Fitting a nanobody to a DUF3848 protein

The surface this nanobody covers is mostly helical, with a hydrophobic patch bordered by acidic side chains and a loop-like tail alongside. It belongs to a DUF3848 domain-containing protein from Lachnospiraceae. All structures and effects described here are computed, not measured in experiments.

Target sequence: MEEKNPMEEKIKELYESISFLGFNATYSRNNTYVENCRELVPKIQEFAQWFLTNITGLEEGIYQNLADILRDCETALREHDNVLMMDALEQGIAGYLEMFLSEEYFREKEKVYVGKAKEQES

Starting nanobody: QVQLVESGGGSAQPGGSLRLSCAVSGSDSPILMMGWFRQAPGKQRELVARIKTLINEINYADSVKGRFTISRDNGWNTVYLQSNSLKPEDSAVYYCNVRLEYRPGPGDSNYWGQGTQVTVSS

Numbering is sequential along each chain, with no antibody scheme. Each round makes its swaps on the template, the best design so far.

Consider P30F/G107H, which is predicted to improve binding. In the binder's CDR1, Pro30 has no lasting contact, whereas Phe30 lies against target Glu59, Gly61 and Ile62. In CDR3, His107 only grazes target Gln91, as the glycine did. The aromatic ring's new packing is the likelier explanation, though the swaps are not tested apart. Both enter the template.

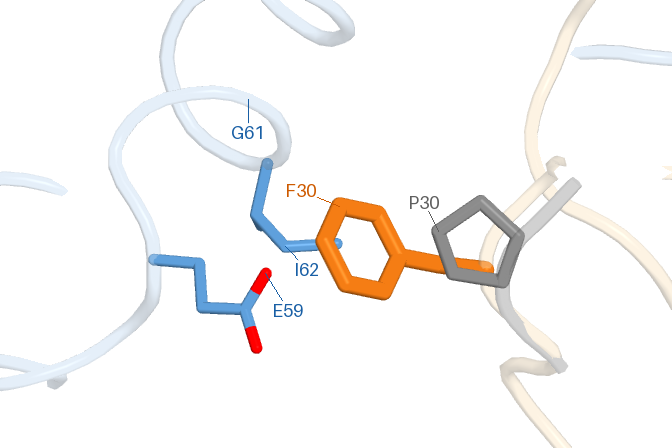
P30F beside target Glu59, Gly61 and Ile62, with the old side chain gray, the new one orange and target residues blue. Each close-up shows one of several predicted models, with close polar atoms joined by dashes; the description keeps to bonds found in a majority of the models.

E101M/P104Y is expected to weaken binding. In CDR3, Met101 keeps the glutamate's contact with target Asn65 and adds Ile62, while Tyr104 rests on target Asp72, which the proline only brushed. Elsewhere, binder Phe30, Leu32 and Leu47 lose target Glu59, Met99 and Glu103 respectively, perhaps outweighing those gains. The template stays.

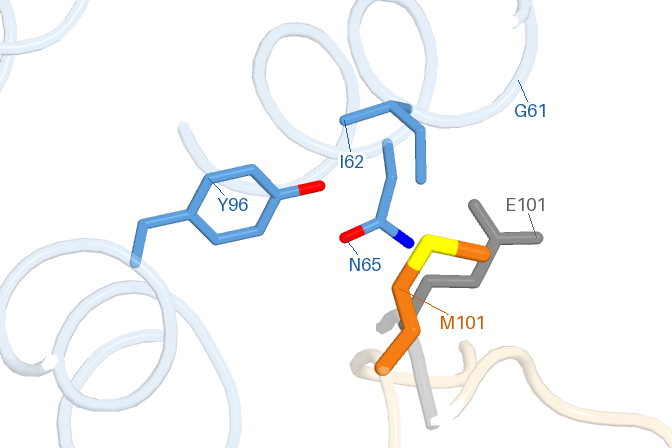
E101M with target Gly61, Ile62, Asn65 and Tyr96.

In the P104R variant, predicted recognition of the target is about equal to the template's. Binder Arg104 reaches target Leu84 and forms a salt bridge with Asp72, but also sits near the positive Arg71. Attraction and repulsion may cancel, and the proline is kept.

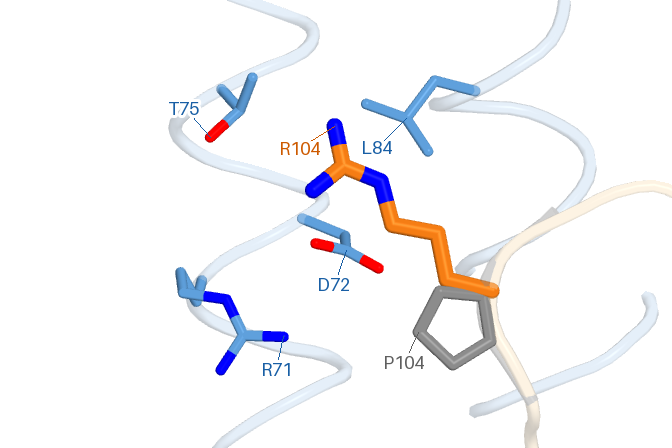
P104R with target Arg71, Asp72, Thr75 and Leu84.

Were the binder to take on R50S, the modelled result would be a large loss of binding. Arg50 in CDR2 forms a salt bridge with target Glu103, while the short, neutral serine finds no stable partner. The nanobody shifts, and its Met33 and Ile55 lose target Glu98 and Met99 respectively. The arginine, which seems to help position the binder, stays.

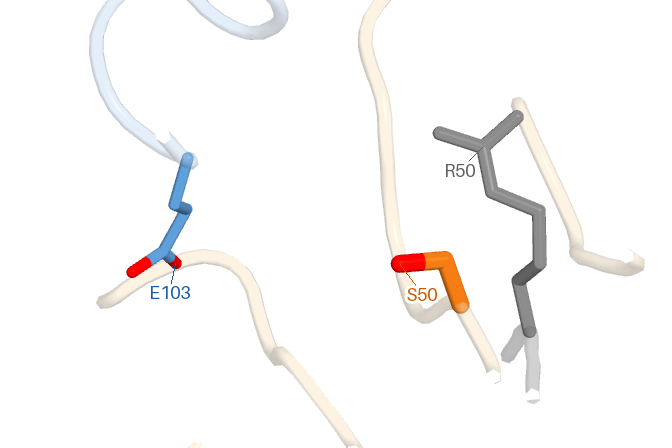
R50S with target Glu103.

Here's my read on I55L/Y102P: a large predicted loss in affinity. In the template, CDR2's Ile55 nestles against the target's own Ile55, Met99 and Phe100. Tyr102 in CDR3 lies among target residues including Ile69, Ala88 and Gly92, hydrogen bonding to Asp72 through its side chain and Asn65 through its backbone. Proline lacks both the phenol ring and a backbone NH, and leucine branches differently from isoleucine. Either could hurt, but the variant cannot be placed reliably and is dropped.

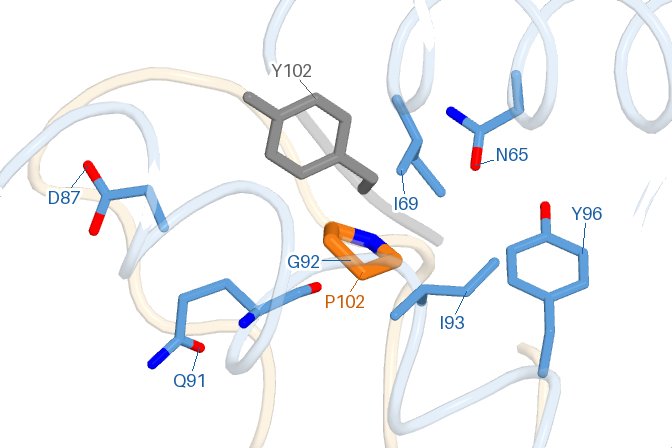
Y102P laid onto the template's pose, with target residues including Asn65, Ile69 and Gly92.

Predicted binding after L32I/I55A deteriorates sharply. The template's Leu32, in CDR1, sits on the hydrophobic patch at target Gly95, Tyr96 and Met99. Reshaping it while cutting binder Ile55 down to a methyl group plausibly loosens the hold on that patch. No dependable pose emerges, and the template stands.

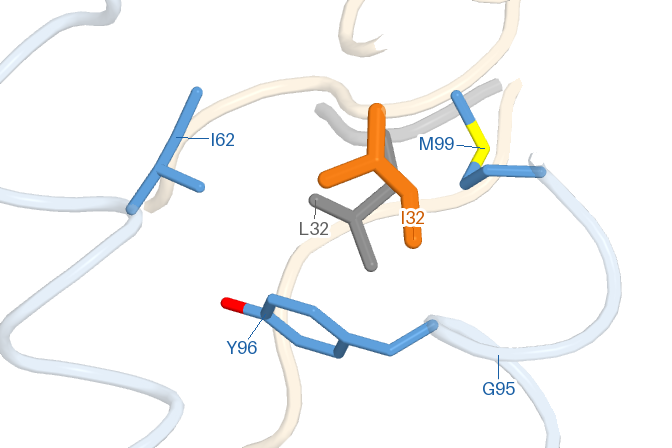
L32I with target Ile62, Gly95, Tyr96 and Met99.

Consider L32I/I55V, which is predicted to worsen binding. Binder Ile32 keeps only target Gly95, and Val55 holds target Met99 and Phe100 but loses the target's Ile55. The pair is discarded, yet it fares better than the previous round, which differs only at position 55. That suggests hydrophobic bulk matters there.

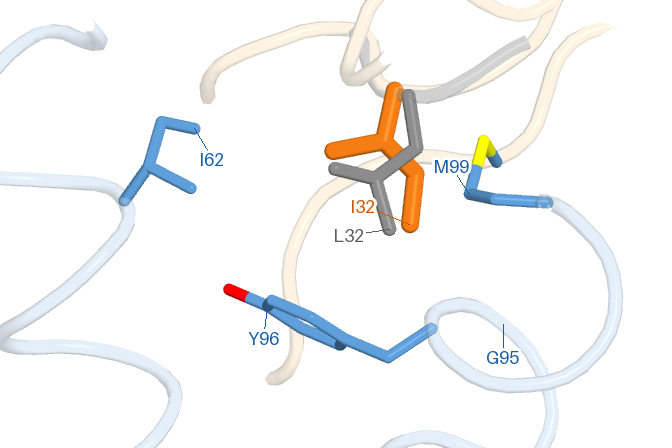
L32I amid target Ile62, Gly95, Tyr96 and Met99.

L32D is expected to weaken binding greatly. The variant has no trustworthy pose, but aspartate would put a charge where leucine meets target Tyr96 and Met99, and stripping water from a carboxylate is costly. This lone swap shows that the prediction depends on the binder's position 32, and leucine stays.

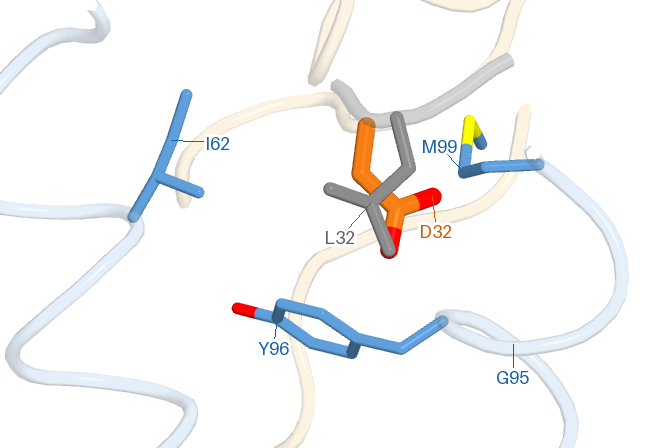
L32D with target Ile62, Gly95, Tyr96 and Met99.

In the L32F/D108S variant, modelled recognition is far poorer than in the template. Binder Phe32 trades target Gly95 for Ile62, and CDR3's Ser108 hydrogen bonds to target Gln91, which the aspartate hardly reached. Meanwhile Leu54 in CDR2 loses target Leu58 and Tyr96, so the larger ring may be crowding its neighbor off the patch. Neither swap is kept.

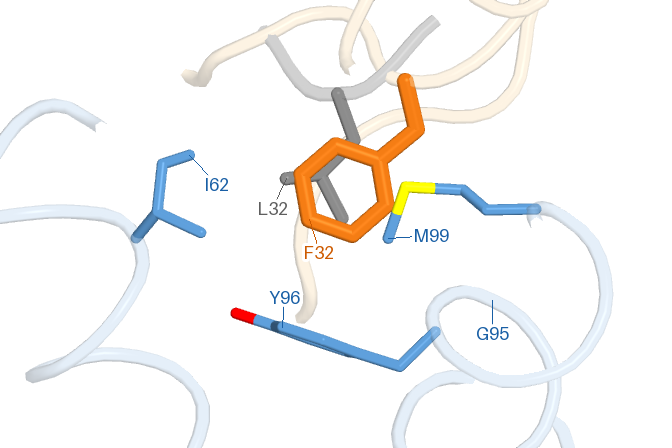
L32F with target Ile62, Gly95, Tyr96 and Met99.

Were the binder to take on F30H/R50P, the computed result would be a steep loss of binding. The more polar His30 merely skims target Glu59, giving up the phenylalanine's packing, and Pro50 cannot form the salt bridge to target Glu103. Losing Arg50 was already costly alone, so the histidine's share is unclear. The template is unchanged.

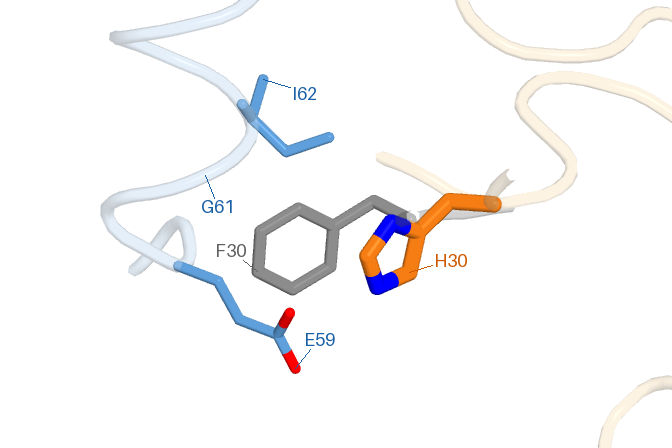
F30H with target Glu59, Gly61 and Ile62.

My read on F30W/L32F is a large drop in predicted affinity. Both CDR1 side chains grow, one beside target Ile62 and the other over Tyr96 and Met99. There may be too little room, although without a reliable pose that remains a guess. Both swaps are set aside.

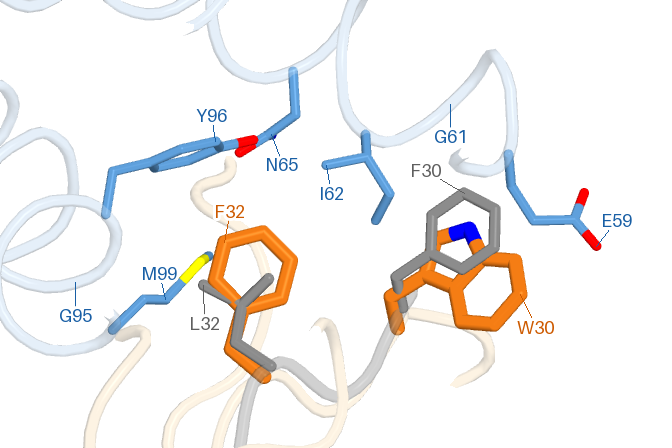
F30W and L32F with target residues including Glu59, Ile62, Tyr96 and Met99.

Modelled binding after E101K/Y102F deteriorates severely. Lysine reverses the binder's charge beside target Asn65, and phenylalanine lacks the hydroxyl that bonds to target Asp72. The variant's placement is uncertain, and either change could be responsible. Neither is carried forward.

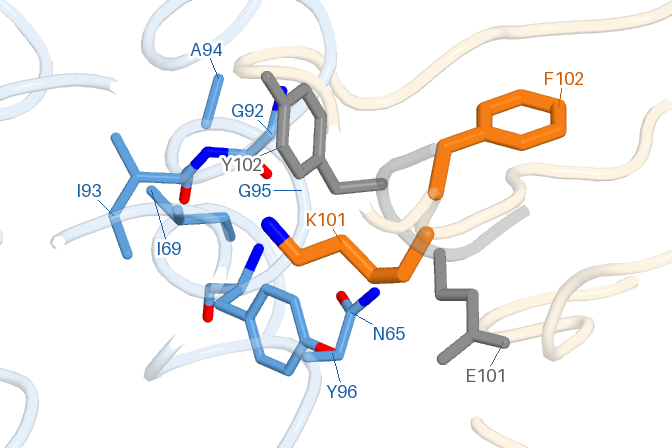
E101K and Y102F laid onto the template's pose, with target residues including Asn65, Ile69 and Tyr96.

Consider P106D/D108Y, which is predicted to improve binding. In CDR3, Asp106 lightly touches target Asp87, where proline had no regular contact. Tyr108 replaces a glancing contact at target Gln91 with packing along the tail, at Lys116, Ala117 and Lys118, whose aliphatic portions can suit an aromatic ring. Binder His107 also gains a hydrogen bond to target Asp87. Either effect may contribute, and both swaps join the template.

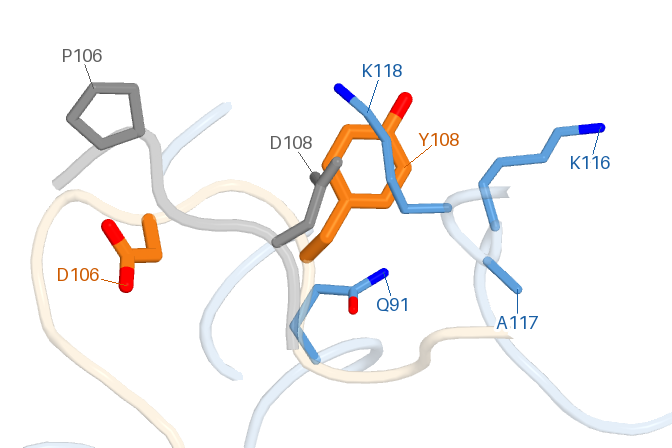
P106D and D108Y with target Gln91, Lys116, Ala117 and Lys118.

G105H is expected to improve binding. Neither residue at this CDR3 position holds a contact with the target, so direct contacts do not explain the gain. Elsewhere, binder Met33 picks up target Gly95, Arg99 picks up Ala94, and Arg50 forms a salt bridge with Glu98, while binder Tyr102 loses target Gln91. Replacing a flexible glycine may change how the loop settles. The swap is kept.

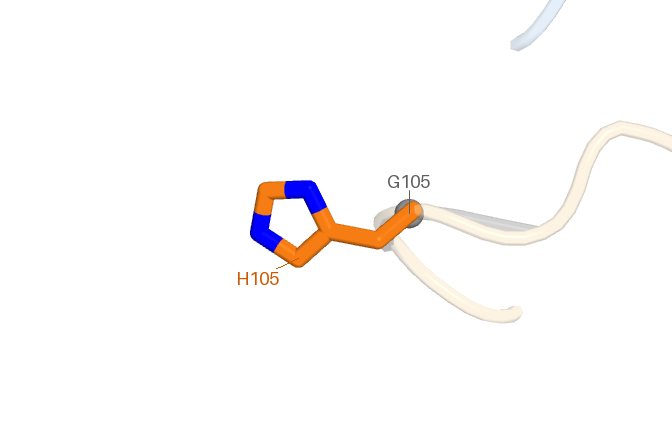
G105H, with no target residue near enough to be drawn.

In the L32Y/Y102E variant, predicted recognition is far poorer than in the template. Binder Tyr32 would bring extra bulk and a hydroxyl to the hydrophobic patch, while Glu102 would replace a well-packed ring with a negative charge near target Asp72 and Asp87. Both look unfavorable, but there is no credible pose to check. The template stays.

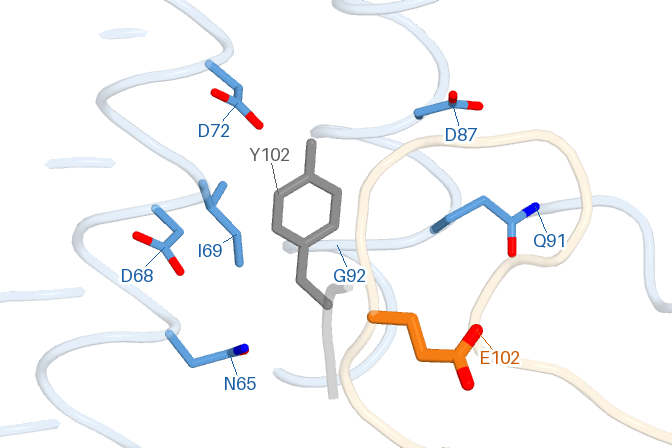
Y102E laid onto the template's pose, with target residues including Asp68, Asp72 and Asp87.

The best design overall carries P30F/G105H/P106D/G107H/D108Y. It is predicted to bind far better than the starting nanobody, with a confidently modelled interface.

Final sequence: QVQLVESGGGSAQPGGSLRLSCAVSGSDSFILMMGWFRQAPGKQRELVARIKTLINEINYADSVKGRFTISRDNGWNTVYLQSNSLKPEDSAVYYCNVRLEYRPHDHYSNYWGQGTQVTVSS

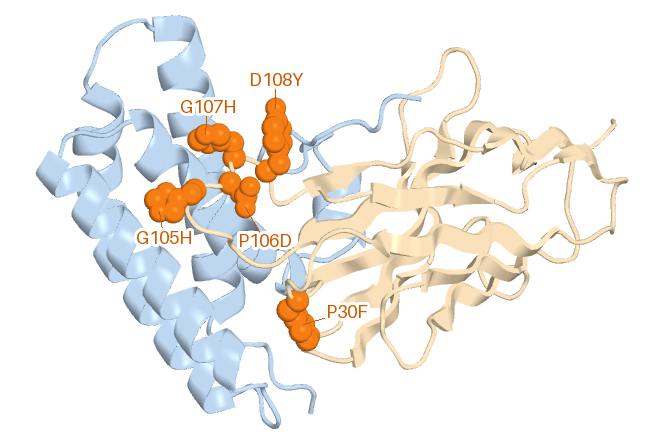
The whole final complex, with the target pale blue, the binder pale orange and side chains that differ from the start as orange spheres.

For this target, the predictions favor a binder that covers the patch around Ile62, Tyr96 and Met99 with closely fitting hydrophobic side chains: Phe30, Leu32, Leu54 and Ile55. They favor keeping binder Tyr102, with its packed ring and its bond to target Asp72, and the long, positive Arg50 within reach of target Glu98 or Glu103. In CDR3 they also favor His105, along with Asp106, His107 and Tyr108, a stretch that engages target Asp87 and the tail. Those last three, like Phe30, arrive only in paired swaps.

The clearest things to avoid are a negative charge at binder position 32 and the loss of Arg50. Paired swaps also argue against reshaping or enlarging Leu32, shrinking the binder's Ile55 and replacing Tyr102. A new contact alone does not promise a predicted gain, especially if it brings like charges together or displaces existing packing.